Biochemist: A histidine sits among the leucines and isoleucines of this site, a polar ring in oily surroundings. The target is a protein from Zoogloea containing the catalytic core domain of the N-acyl amino acid synthase FeeM.

Its sequence is: MRQLIERRYAWRGLPAHPESCSPANSITLAASCGEEVFGTATLGLDGPGGLHADQLYSHELALLRGPGVRLCEITRLALDTPHNTLEVLGSLFNLIYIHGRLIRGATDLVIEVHPRHVGFYRRMLGFVQLGEEKPCPRVGNAPAVLLHLDLSHVDRQIALLEVTPSCEARSLYTYFLSSDEQEDVLSACG

The starting 65-residue minibinder is: MIVGTMERYERYWLFEFIAYDEEGRELWSLPVLVPRAETSEEEARRLARDFMIIFRALMERRRRR

Folding the sequences together gives this model.
Amino acid sequence: MRQLIERRYAWRGLPAHPESCSPANSITLAASCGEEVFGTATLGLDGPGGLHADQLYSHELALLRGPGVRLCEITRLALDTPHNTLEVLGSLFNLIYIHGRLIRGATDLVIEVHPRHVGFYRRMLGFVQLGEEKPCPRVGNAPAVLLHLDLSHVDRQIALLEVTPSCEARSLYTYFLSSDEQEDVLSACG
Amino acid sequence: MIVGTMERYERYWLFEFIAYDEEGRELWSLPVLVPRAETSEEEARRLARDFMIIFRALMERRRRR
Repeated sequence: MRQLIERRYAWRGLPAHPESCSPANSITLAASCGEEVFGTATLGLDGPGGLHADQLYSHELALLRGPGVRLCEITRLALDTPHNTLEVLGSLFNLIYIHGRLIRGATDLVIEVHPRHVGFYRRMLGFVQLGEEKPCPRVGNAPAVLLHLDLSHVDRQIALLEVTPSCEARSLYTYFLSSDEQEDVLSACG
Repeated sequence: MIVGTMERYERYWLFEFIAYDEEGRELWSLPVLVPRAETSEEEARRLARDFMIIFRALMERRRRR
């Protein structure tokens, strides 16, 4: 009945900025239920304008860039937690993986996170620290580190879960679509 | 059931996908924002279709768990 009410709930914290810098193909995703937003993430694909991470980590990103490398980044990653934080986070990463890697061809993903979260991203998704701790102006000079994920690692983790039944520790990949489900999705997208 | 809309704003496209259970209660919604500066209406419609397909698959997997 009222589209204005639905818009008010779904995006009211997301479109805050003019983007005078930044990547050409930036897509913001949220997860919500009714009037409450549980999480957000912004996917940015590398291009002529570079990535947000170039502000602090241009040297590290330059070393990654090379023939066959297509970087992407996640920014504005926030979880306002309530019920099932791992499921929300896993689903957001799965959406980003399907769109960014499987549809758009990204090969490498970077994120800037607070140092206290490094262990979580390493254990749950396989990120590796690439850049040392620095103050990040975009979040009030809170400390950040740069993490990197080779997206072929994600491909392998999804395949492994299908052939190695439940022998594995909990990871966010347990929330991802199976290989067959992803094949169906890609076929439908054409 | 997934219901999707696409709206045009001054600076962005907004897609909104809402999943409902069999009783008609909202399970999840997935709002998606895409800047307009480099995204034509035709490109936006293609993105909206892709995200609807992905979101539907995720919701179907969730129901099976």

How do they meet?

Structural biologist: The structures and binding effects are all predictions, and may be mistaken. The binder's third strand pairs with the target's strand through T28, A30 and S32. The binder's helix lays F51, I54 and L58 across the target's I27, L29, L95, I98 and that histidine, H99. The best design so far serves as each candidate's parent.

Biochemist: My colleague thinks the D50N candidate binds more poorly than the parent. True?

Structural biologist: No, predicted binding is comparable, so the parent stays. This helix position still rests on the target's C189, and the neutral amide adds a hydrogen bond to the G190 backbone. Meanwhile the binder's R61 loses one to the target's T174, perhaps offsetting it.

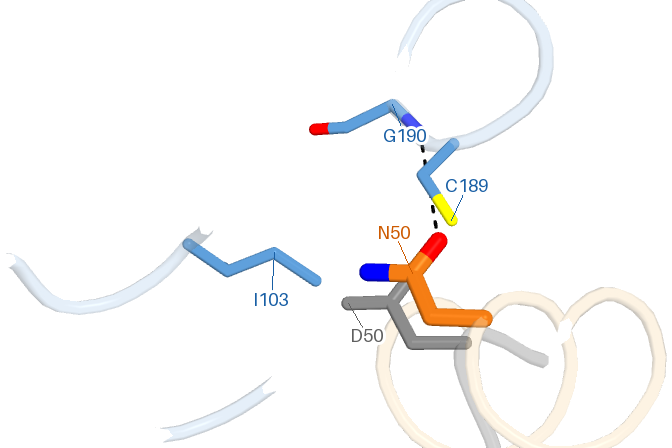
D50N near the target's C189 and G190, with the old side chain gray, the new one orange and target residues blue. Throughout, dashed lines are the polar contacts of just the one model drawn; a bond that most other predictions lack is treated as absent in the text.

Biochemist: I only have budget for improvements. Does Y9F with L30F qualify?

Structural biologist: It doesn't; predicted binding goes down. In a binder loop, F9 finds the target's I5 and E6, where tyrosine had no steady partner. On the pairing strand, F30 keeps leucine's contact with the target's L95 and adds A31. More contact need not mean better fit, though this candidate cannot show which replacement is responsible.

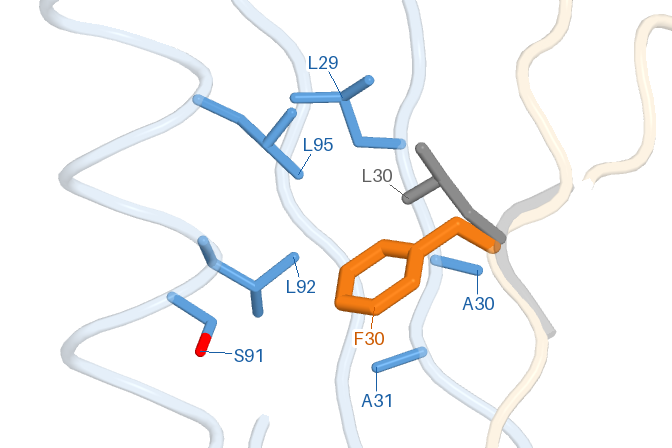
L30F beside the target's A31 and L95.

Biochemist: Is V32I an upgrade?

Structural biologist: No, it's a predicted sideways move. Both side chains are beta-branched, suit a strand and lie against the target's L29. With the larger one, the binder's F51 trades L29 for L95, so packing seems merely redistributed.

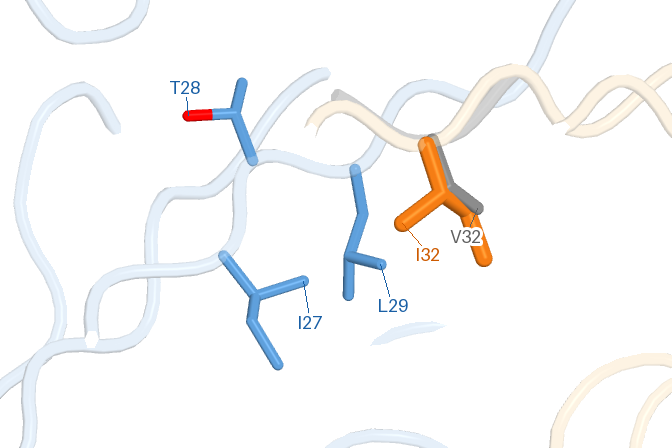
V32I next to the target's I27, T28 and L29.

Biochemist: Is my colleague correct that L30F alone binds more poorly?

Structural biologist: Yes, the prediction agrees. The ring reaches the target's A31 and S91 as well as L95, but the binder's W28 leaves S91 and its R62 stops packing against E87. I infer that in this arrangement the rigid ring displaces useful neighbors. It could also account for the earlier decline alongside Y9F.

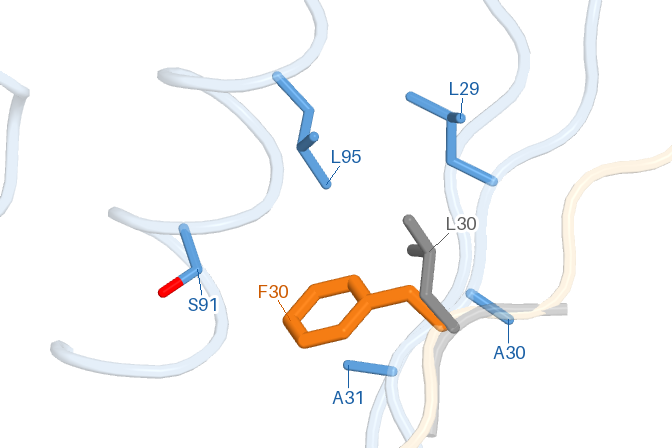
L30F among the target's A31, S91 and L95.

Biochemist: Does P31L with E38S earn a place in my budget?

Structural biologist: It does; predicted binding goes up, and this becomes the parent. L31 keeps proline's packing and backbone pairing with the target's A30, and leucine generally suits a strand better. In the loop, S38 retains glutamate's contact with the target's A24 and adds a hydrogen bond to its backbone. The binder's F51 gains L95 and its I54 gains V185, although its S29 loses hydrogen bonding to S32. Either replacement, or both, could supply the benefit.

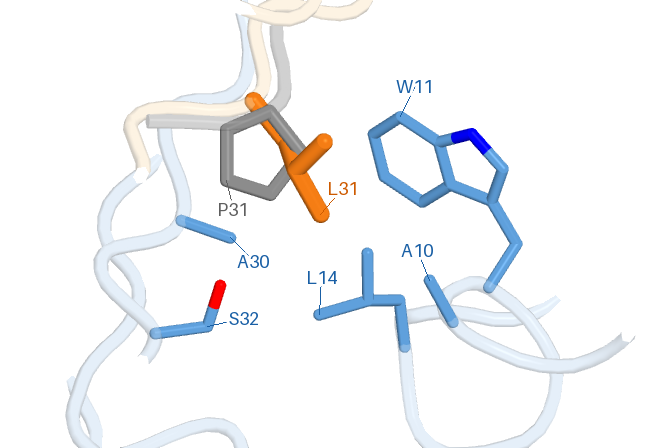
P31L near the target's W11, L14 and A30.

Biochemist: Would Y20W be an upgrade on that?

Structural biologist: No, it's computed to be level. Neither ring at this position on the binder's second strand holds a steady target contact, so the extra aromatic surface apparently goes unused.

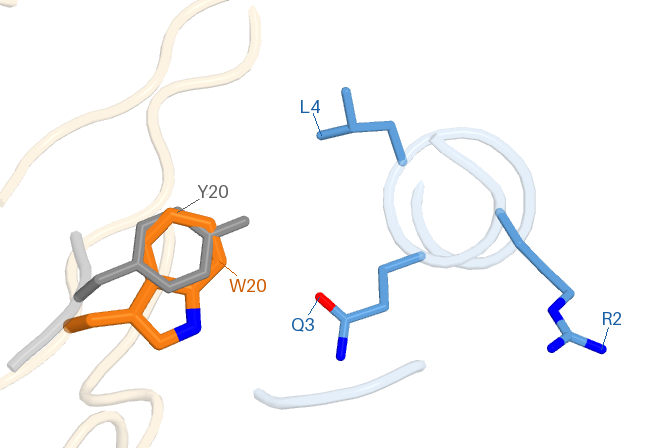
Y20W with the target's R2, Q3 and L4.

Biochemist: My colleague expects L30F with P35G to bind more poorly. Your opinion?

Structural biologist: Yes, it's predicted to be far worse. F30 again adds the target's A31 to L95, while the binder's F51 loses L29 and its I54 loses V185. P35 only grazes the target's P23 and S26, and glycine just grazes S26. Exchanging a rigid residue for a flexible one may loosen the strand's end, but glycine's share isn't isolated.

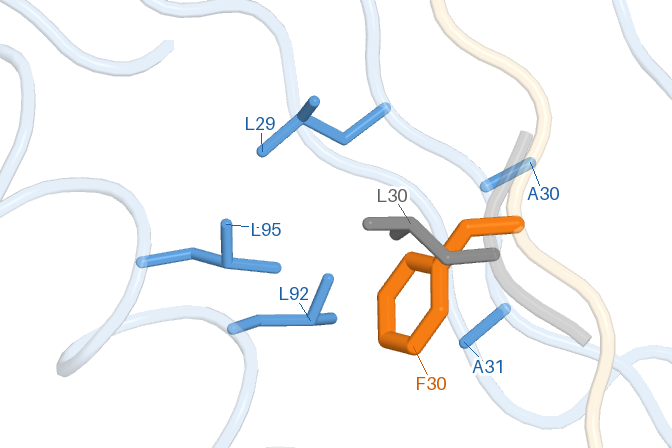
L30F facing the target's L29, A31 and L95.

Biochemist: Does L47Q qualify for funding?

Structural biologist: It qualifies; expected binding rises, giving a new parent. On the binder's helix, leucine skims the target's H99, whereas glutamine skims I27 and R104. A polar amide may suit this rim near an arginine, but such light contacts hardly explain the gain. The pose also shifts: the binder's I54 reaches H99, F55 reaches A31 and S29 regains its hydrogen bond to S32, while W28 leaves V88 and S91. That reseating may be the benefit.

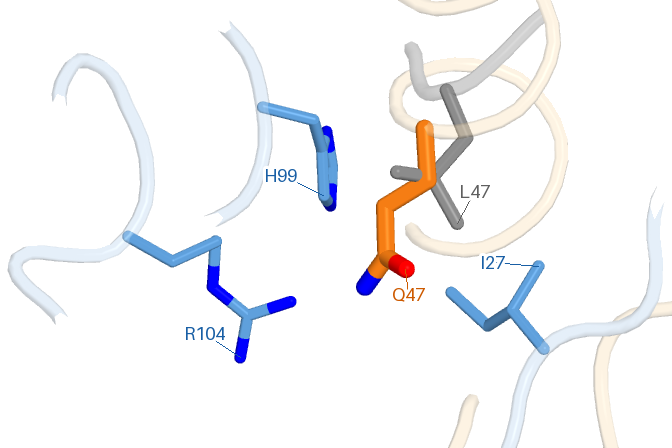
L47Q near the target's I27, H99 and R104.

Biochemist: Is Q47H with F55L an upgrade?

Structural biologist: No, the prediction is a sideways move. H47 settles against the target's I27, H99 and R104, hydrogen bonding to the arginine. Further along the helix, the smaller L55 keeps the target's L95 but gives up phenylalanine's contact with A31. Gain and loss might cancel, or neither may matter much.

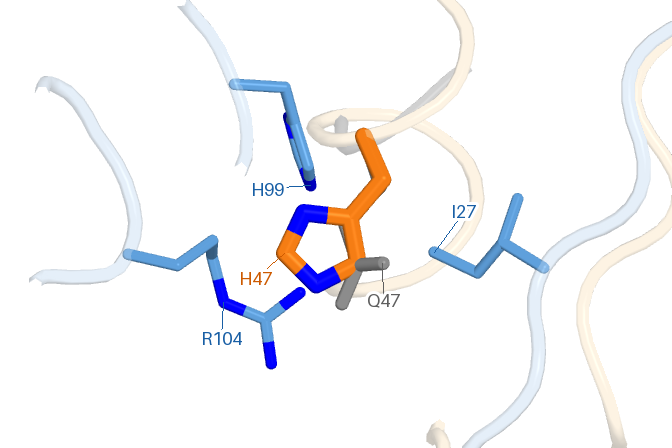
Q47H beside the target's I27, H99 and R104.

Biochemist: Does R46M with R62F bind more poorly, as my colleague suspects?

Structural biologist: No, modelled binding is comparable. Both replacements remove positive charge from the helix. M46 loses arginine's contact with the target's G190, while F62 keeps E87 and adds V88. Together, these arginines appear replaceable.

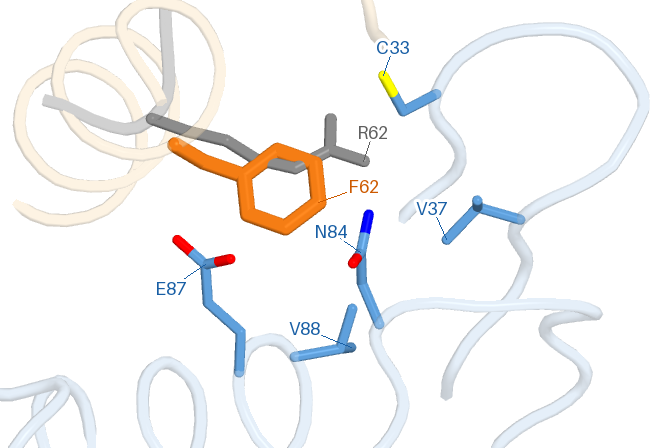
R62F near the target's E87 and V88.

Biochemist: Should my budget cover Y12F with S38A?

Structural biologist: No; predicted binding is flat. On the second strand, F12 meets the target's P18, where tyrosine had no steady contact. A38 lacks the hydroxyl and loses the hydrogen bonds that S38 makes to the target's A24 and N25 in this parent. Either those are worth little or F12 compensates.

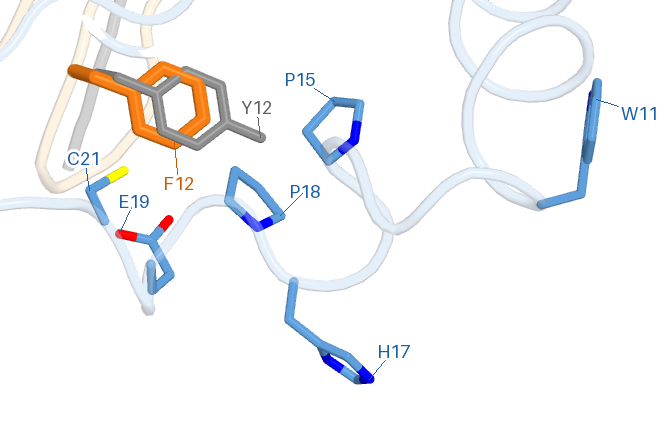
Y12F near the target's P15, H17 and P18.

Biochemist: Is R61K an upgrade?

Structural biologist: No, it's another predicted tie. Late in the helix, arginine hydrogen bonds to the backbone of the target's Y175 and F176; lysine instead forms a salt bridge with E181. Both lie against L177, so a long, positively charged side chain seems to fit either way.

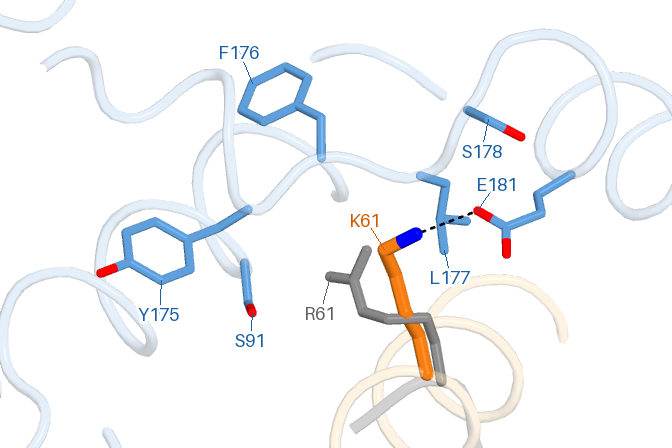
R61K among the target's Y175, F176, L177 and E181.

Biochemist: My colleague thinks A37V weakens binding. Is that so?

Structural biologist: No, computed binding is comparable. This loop alanine only brushes the target's A24, and valine has no steady contact, so the added bulk apparently finds nothing to fill.

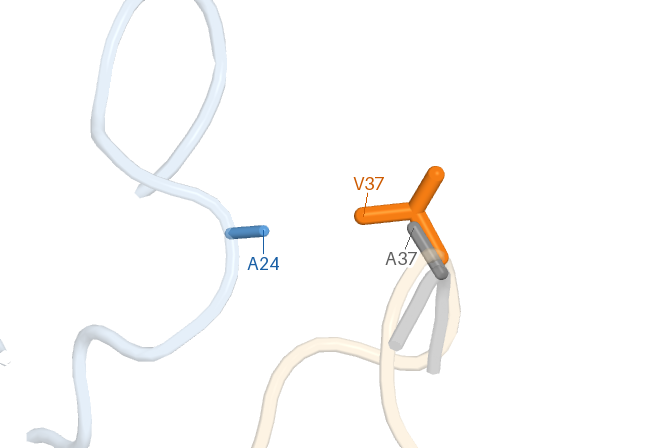
A37V with the target's A24.

Biochemist: Does L30F on the present parent qualify as an improvement?

Structural biologist: It doesn't; predicted binding is flat. Here L30 only grazes the target's A30 and A31, while phenylalanine lies against L29, A31 and L95, and the binder's M59 loses C33. The shifted pose may leave room for a ring that was costly earlier, so the penalty seems to depend on context.

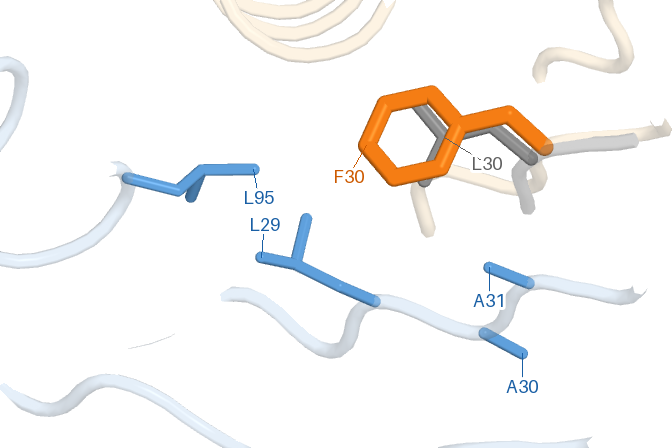
L30F against the target's L29, A31 and L95.

Biochemist: Is R11Q with F51Y an upgrade?

Structural biologist: No, it's a predicted downgrade. Q11 loses the loop arginine's faint contact with the target's S20. Y51 keeps phenylalanine's contacts with the target's I27, L29, L95 and H99, and adds a hydrogen bond to H99. Burying a hydroxyl in so oily a patch may cost more than that bond repays, but R11Q could also contribute.

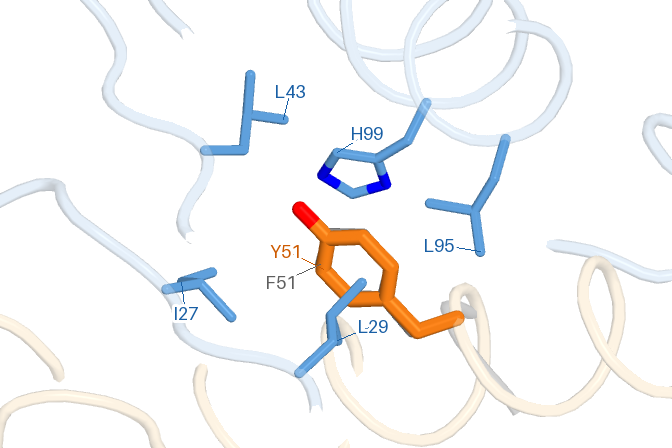
F51Y among the target's I27, L29, L95 and H99.

Biochemist: And does S38H bind more poorly, as my colleague believes?

Structural biologist: No, expected binding is comparable. Histidine loses serine's hydrogen bonds to the target's A24 and N25 and merely brushes A24. As with alanine, there is no clear cost, suggesting these exposed bonds add little, though a new salt bridge from the binder's E7 to the target's R2 might compensate.

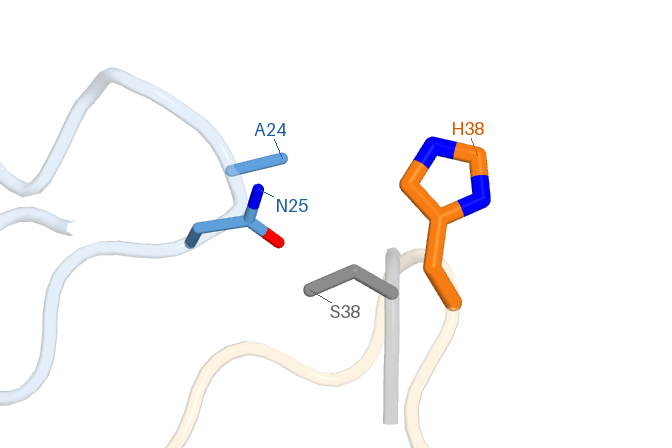
S38H near the target's A24 and N25.

Biochemist: Which design comes out best overall?

Structural biologist: The one carrying P31L, E38S and L47Q. It is predicted to bind far better than the start, with a confidently modelled interface.

Its sequence is: MIVGTMERYERYWLFEFIAYDEEGRELWSLLVLVPRASTSEEEARRQARDFMIIFRALMERRRRR

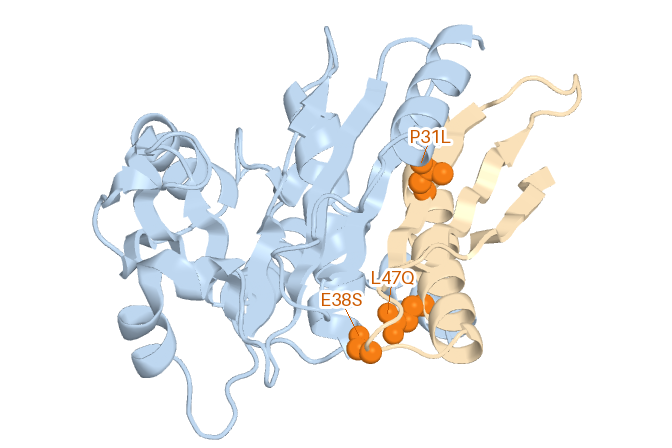
The final complex, with the target pale blue, the binder pale orange and side chains differing from the start as orange spheres.

Biochemist: What does this target want from a binder?

Structural biologist: The predictions favor a paired strand beside a hydrophobic helix face. The binder's L27, S29, L31 and L33 bond through their backbones to the target's G34, S32, A30 and T28. Leucine at 31 also covers W11, and valine or isoleucine at 32 covers L29. On the helix, the binder's F51, I54, F55 and L58 supply nonpolar bulk around the target's L95, with F51 and I54 reaching H99.

Around that core, the models favor a polar residue at binder position 47, accept arginine or lysine at 61, and tolerate variety at 37 and 38. Acidic binder residues E7, E16 and E26 meet the target's R12 and R8, though their importance is untested.

The predictions argue for caution with phenylalanine at 30, which is neutral at best, and with glycine at 35 or tyrosine at 51, each seen only in a losing pair. Extra contacts or hydrogen bonds alone are a poor guide to predicted binding here.